# Side-chain changes in a minibinder against reactive intermediate/imine deaminase

The target was reactive intermediate/imine deaminase from Pseudomonadota.

Target sequence: MNKLEALSSQSAAPAVGPYSQGIIAGDFLYVSGQLPSSHDGSPVPDGIGAQTRLVLHNIEAIAREAGCTLADLAKLTVFMTDLSKLESVNEAMASMLNKPYPARSTVQVTALPKSSQIEIDAVLKLADKGE

Starting binder sequence: MSREERLRRGEYETGMNLLRRFYEKVAKNEEDKRLIEKIMEIFEKKGGLLRDYEALIRLSGYAEKPPEVYKRAIEEVLREIEQ

Computed backbone of the complex, before any changes:
Amino acid sequence: MNKLEALSSQSAAPAVGPYSQGIIAGDFLYVSGQLPSSHDGSPVPDGIGAQTRLVLHNIEAIAREAGCTLADLAKLTVFMTDLSKLESVNEAMASMLNKPYPARSTVQVTALPKSSQIEIDAVLKLADKGE
Amino acid sequence: MSREERLRRGEYETGMNLLRRFYEKVAKNEEDKRLIEKIMEIFEKKGGLLRDYEALIRLSGYAEKPPEVYKRAIEEVLREIEQ
């Protein structure tokens, strides 16, 4: 039976509840939903594009603890409070991701923690899985 | 490829992608483009240092600011990366 391994990064917002920033299970890393919060308490940037890039950067910081980069993203789940802003999110993702792009779901929700307008969780494929 | 090499390559690739899109999609005028080109040259020459990559992430937070504010942010990043 494979054990679960929790990861944390000082370069991403700390977990402030009963969850881990990341969990390794088998060949995958599962990253908790990330908000556009900086690890150092800096203000949330204006604009959903800049917020999306910060969220991806937070995911990247956690992924580094498992030796992964954004190129290892397998799946993203995007939660937004206003889907009319999706084009800006797409532009931000294209600016930070390279092909092939991860699988993705995008949904509108009534509210997100800290009154955020975007939250993204991720699944990454671990590097160096030998066969 | 070592873990460290793999991580550094990933940051370099993301940083270069950001810079290309700043040049192509965000720059407000030709002067912005010229400054971004300088940043690209330095970033590539240094191999994409993490602190420089972090500065590019901060620059991306100014993309929707007025042109004069965005230009000052570009200039600040250029000064940082030149060190």

Every structure and binding outcome here was computed rather than measured.

## 1. R6L

When R6L was introduced, the prediction was far looser binding. In the binder's first helix, Arg6 had formed a salt bridge with target Asp72, hydrogen-bonded to the Gly67 backbone and rested against Ala127. Leucine's side chain can make neither polar interaction, but the variant could not be placed reliably on the target, so the cause remained uncertain. The starting design stayed as the template, the best design so far.

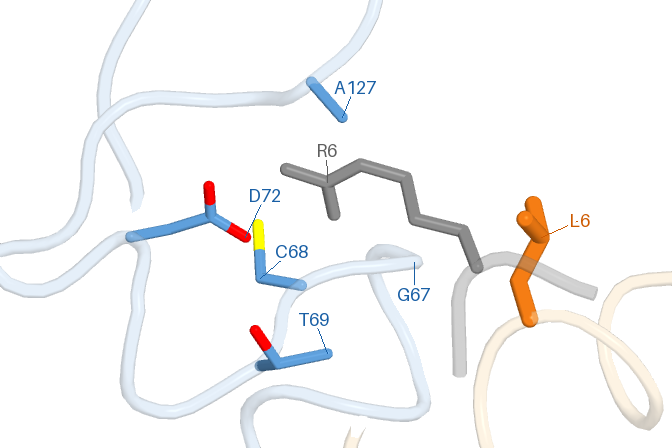
R6L laid onto the earlier pose near target Gly67, Asp72 and Ala127, with the old side chain gray, the new one orange and target residues blue. In every panel, a dashed line is a polar contact in that particular model; the text counts only contacts that most of the models share.

## 2. E64P

Introducing E64P sharply lowered predicted binding, and the change was dropped. Glu64, in a binder loop, had only grazed target Gly47, Ile48 and Gly49, and the variant had no dependable pose. Such light contacts did not explain the loss, though proline may have restricted the loop's shape.

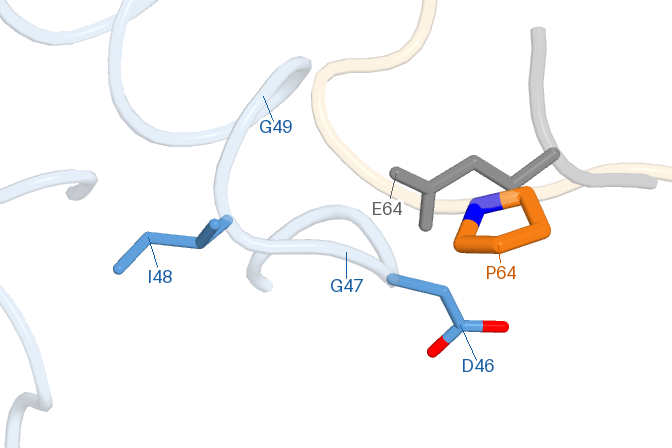
E64P laid onto the earlier pose beside target Gly47, Ile48 and Gly49.

## 3. R21F

The computed reading of R21F was a probable gain in affinity. Arg21, in the binder's first helix, had lain against target Ala94 and Ser95, whereas phenylalanine met Arg53, Glu91 and Ser95. Nearby, binder Asn17 traded a hydrogen bond to the target's Ser95 backbone for one to Asn98. A flat ring may have covered this patch better than a flexible, positively charged chain. This variant became the template.

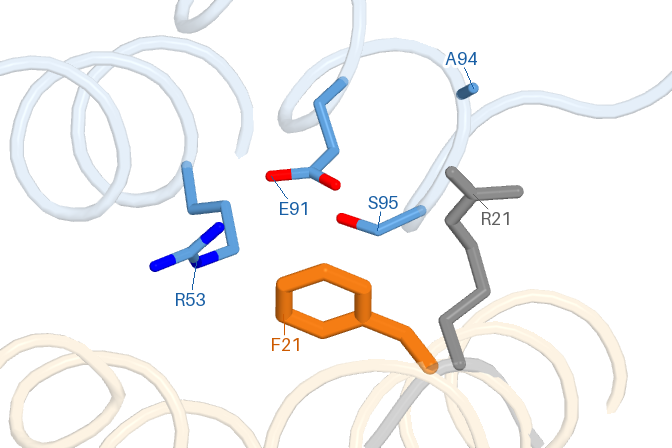
R21F with target Arg53, Glu91, Ala94 and Ser95.

## 4. F21Y

F21Y seemed to leave predicted affinity about where it was. Tyrosine kept the binder ring's contacts with target Glu91 and Ser95 but lost the one with Arg53, suggesting that neither that contact nor the added hydroxyl was decisive. The template kept Phe21.

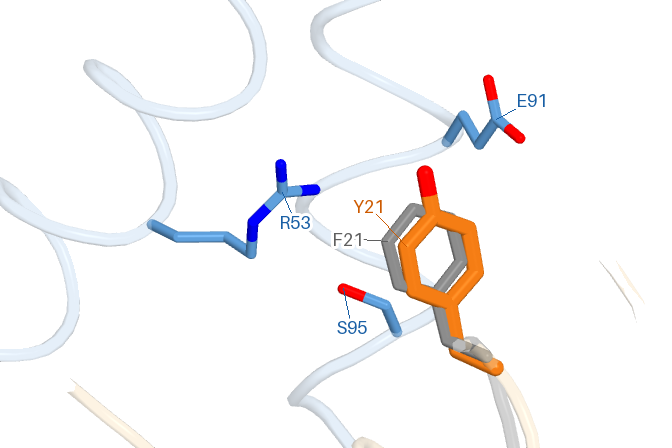
F21Y with target Arg53, Glu91 and Ser95.

## 5. E64Y

Following E64Y, the modelled complex was less stable. In the current template, the binder's Glu64 formed a salt bridge with target Arg53, while tyrosine merely brushed Glu91. Among other shifts, binder Glu54 and Ser60 lost hydrogen bonds to target His57 and Arg53, respectively, although binder Thr14 gained one to the target's Met96 backbone. Removing a negative charge near Arg53 plausibly contributed to the loss, and the template kept Glu64.

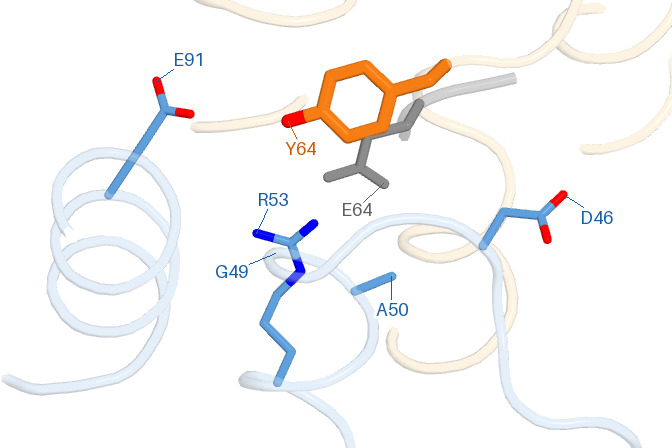
E64Y with target Asp46, Arg53 and Glu91.

## 6. R6N

According to the model, R6N likely diminished binding. Asparagine hydrogen-bonded to the target's Gly67 backbone but lacked arginine's salt bridge to Asp72 and its contact with Ala127. A new contact between binder Leu50 and target Arg64 did not compensate. Since leucine had also fared poorly, this position seemed to favor a side chain both long and polar. Arg6 stayed in the template.

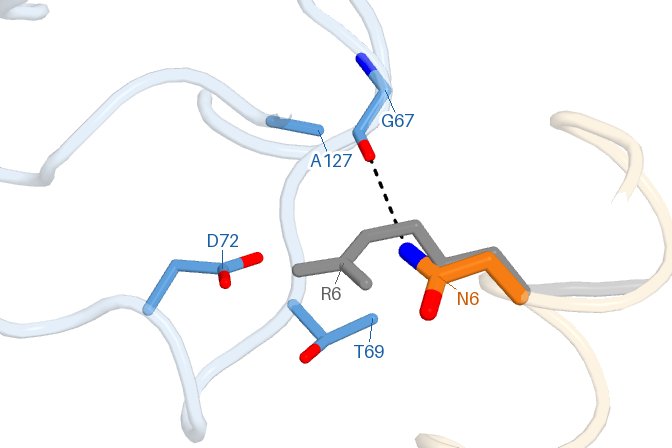
R6N with target Gly67, Asp72 and Ala127.

## 7. E11N

With E11N introduced, the model showed tighter binding. Glu11, in the binder's first helix, had formed a salt bridge with target Arg64, and asparagine replaced it with a hydrogen bond. The bridge between binder Arg6 and target Asp72 also disappeared.

These contacts did not explain the gain. One possibility is that a neutral amide cost less to pull out of water than a charged carboxylate, a penalty that can cancel the benefit of a salt bridge. E11N joined R21F in the template.

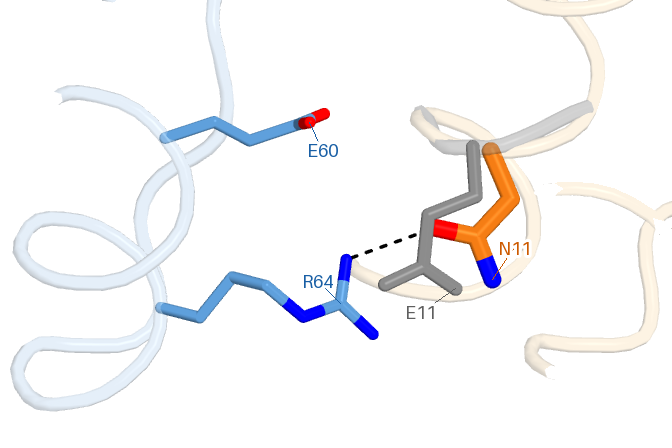
E11N with target Glu60 and Arg64.

## 8. L18E

L18E appeared to leave computed affinity lower. Leu18, in the binder's first helix, had nestled against target Ser95 and Met96. Glutamate kept the backbone hydrogen bond with Ser95 and the Met96 contact, and added a bond to target His57, but lost the close fit against Ser95.

Binder Asn17, Glu54 and Ser60 also lost hydrogen bonds, while Glu64 gained one. A charge in this partly nonpolar spot may have disturbed its neighbors, so that a new bond came at a net cost. Leu18 was retained.

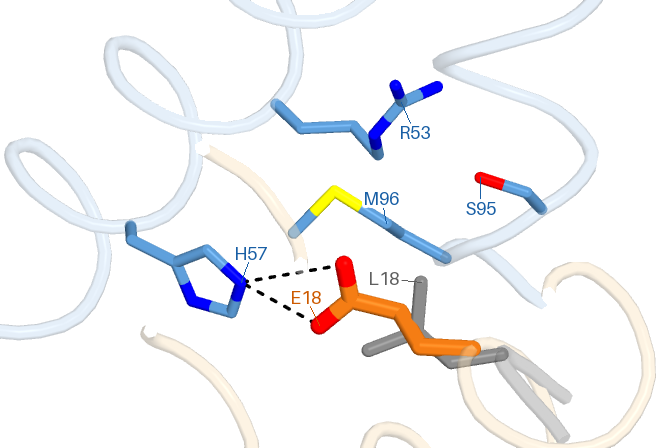
L18E with target His57, Ser95 and Met96.

## 9. F21K

The prediction for F21K was a probable loss in affinity. Where binder Phe21 had touched target Arg53, Glu91 and Ser95, lysine reached only Ser95. Like the original arginine, it offered a flexible positive chain where a ring apparently fitted better. The template was unchanged.

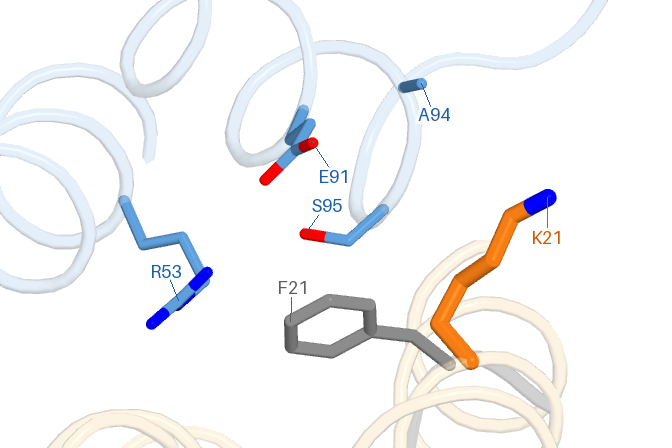
F21K with target Arg53, Glu91 and Ser95.

## 10. I57R

Introducing I57R left predicted binding essentially intact. In the binder's third helix, arginine leaned on target His57 as isoleucine had. Binder Ser60 gained a hydrogen bond to that histidine, while binder Asn17 lost its bond to target Asn98 and binder Leu18 lost its packing against target Ser95 and Met96. These shifts may have roughly cancelled, and the change was not carried forward.

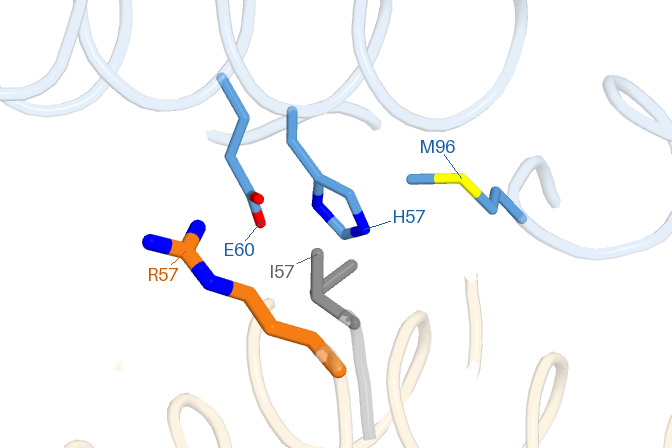
I57R with target His57, Glu60 and Met96.

## 11. I57M

After I57M, the complex was predicted to be more stable. Binder Ile57 had touched only target His57, but methionine reached Arg53 and Met96 as well. Unbranched and nonpolar, it probably settled into space that neither branched isoleucine nor charged arginine filled well. I57M entered the template alongside E11N and R21F.

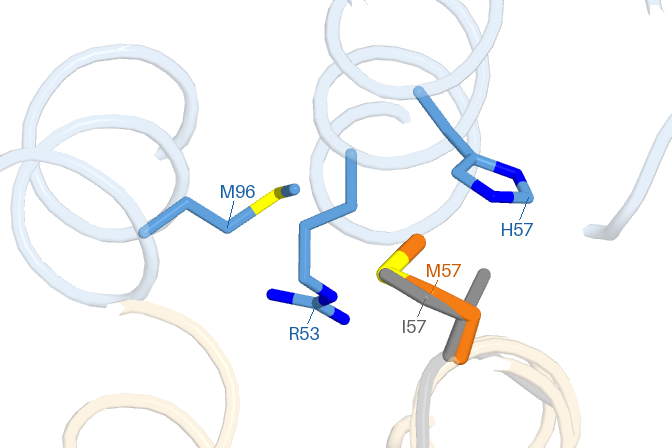
I57M with target Arg53, His57 and Met96.

## 12. F21H

From what the model said, F21H likely had little effect on binding. Histidine, like tyrosine, contacted target Glu91 and Ser95 without Arg53. Binder Asn17 also gained a hydrogen bond to the target's Ala94 backbone and a contact with Ser95. The result supported the idea that a flat ring mattered more than its exact chemistry. Phe21 remained in the template.

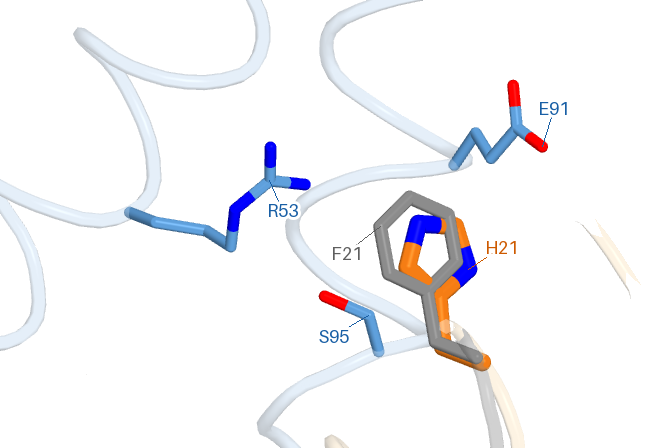
F21H with target Arg53, Glu91 and Ser95.

## 13. Y53G

When Y53G was introduced, modelled binding loosened. Tyr53, in the binder's third helix, had both hydrogen-bonded to and pressed against target Glu60, whereas glycine made no lasting contact. Binder Thr14 and Leu18 also lost packing, and new contacts elsewhere did not make up the difference. Removing the ring probably left a gap, and glycine may have weakened the helix too. The change was set aside.

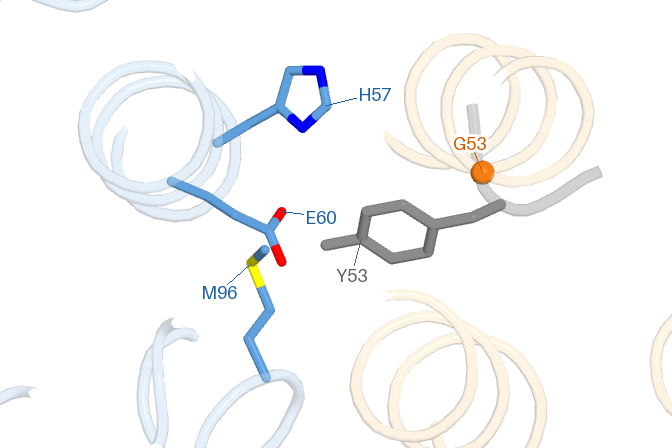
Y53G with target His57, Glu60 and Met96.

## 14. T14Q

Introducing T14Q greatly lowered predicted binding. Thr14, in the binder's first helix, had sat against target Met96. Glutamine instead hydrogen-bonded to target Glu60 and the backbone of Leu70, which it also lay against. Meanwhile, binder Leu18 lost its packing with target Ser95 and Met96. The longer side chain seemed to win polar contacts at the expense of the fit around Met96, and the template kept Thr14.

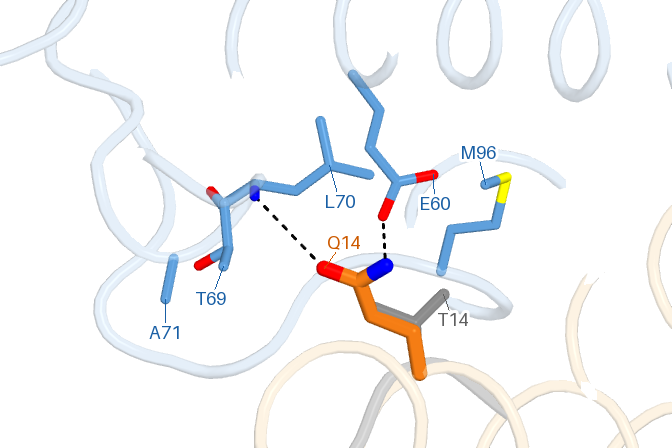
T14Q with target Glu60, Leu70 and Met96.

## 15. E54G

E54G read as a probable loss in computed affinity. Glu54, in the binder's third helix, had hydrogen-bonded to target His57, and glycine offered no persistent contact in its place. Nothing else shifted, which pointed to the missing bond, glycine's poor fit in helices, or both. Glu54 was kept.

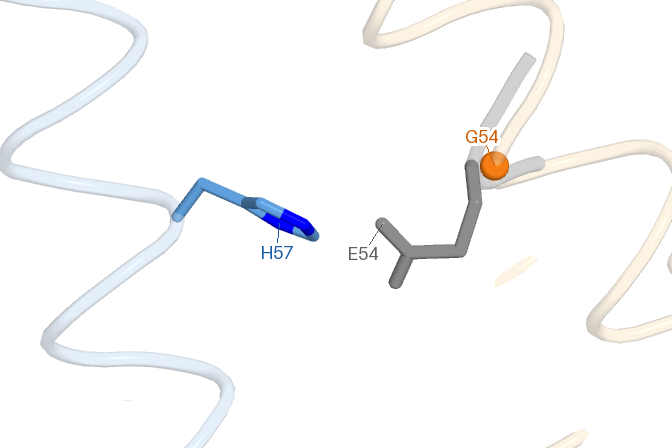
E54G with target His57.

## 16. N11L

It seemed that N11L left predicted affinity lower. Binder Asn11 had hydrogen-bonded to target Arg64, while leucine only skimmed Glu60, Arg64 and Thr69. Added contacts from binder Leu7 and Asn17 did not offset this. Taken with glutamate's result, it suggested that the position suited a neutral side chain still able to hydrogen-bond. Asn11 stayed.

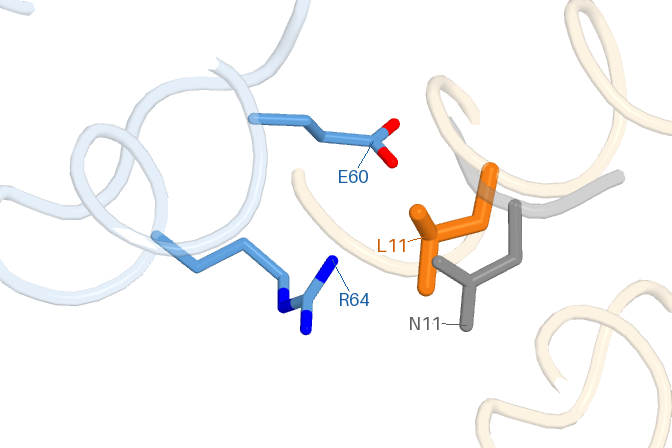
N11L with target Glu60 and Arg64.

## The resulting design and what the target favored

The best design overall was variant 11, carrying E11N, R21F and I57M. Its predicted binding was far better than that of the starting design, and its interface was modelled with confidence.

Final binder sequence: MSREERLRRGNYETGMNLLRFFYEKVAKNEEDKRLIEKIMEIFEKKGGLLRDYEALMRLSGYAEKPPEVYKRAIEEVLREIEQ

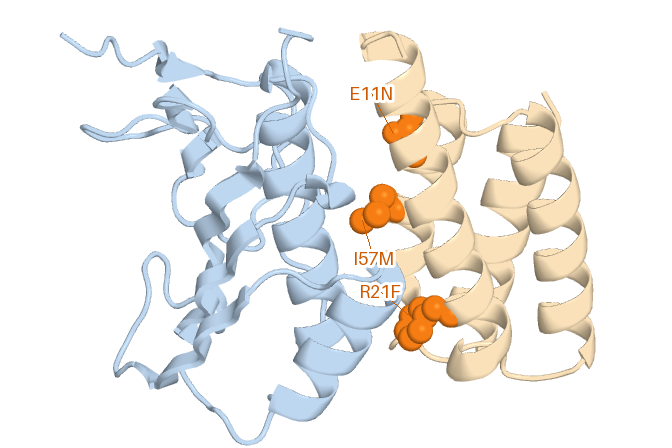
The whole final complex, with the target pale blue, the binder pale orange and the side chains that differ from the start as orange spheres.

The binder's first and third helices carried most of the interface. Around target Ser95 and Met96, the predictions favored close packing from the binder: compact threonine at 14, nonpolar leucine at 18, an aromatic ring at 21 and flexible methionine at 57. They also favored specific polar partners on the binder, with Arg6 reaching target Gly67, neutral Asn11 meeting target Arg64, Tyr53 against target Glu60, and Glu54 bonding to target His57.

The predictions argued against shortening binder Arg6, and against leucine at 11, glutamine at 14, a negative charge at 18, a long positive chain at 21, or glycine at 53 or 54. At binder loop position 64, they favored glutamate over tyrosine or proline, even though it made no steady target contact in the final complex.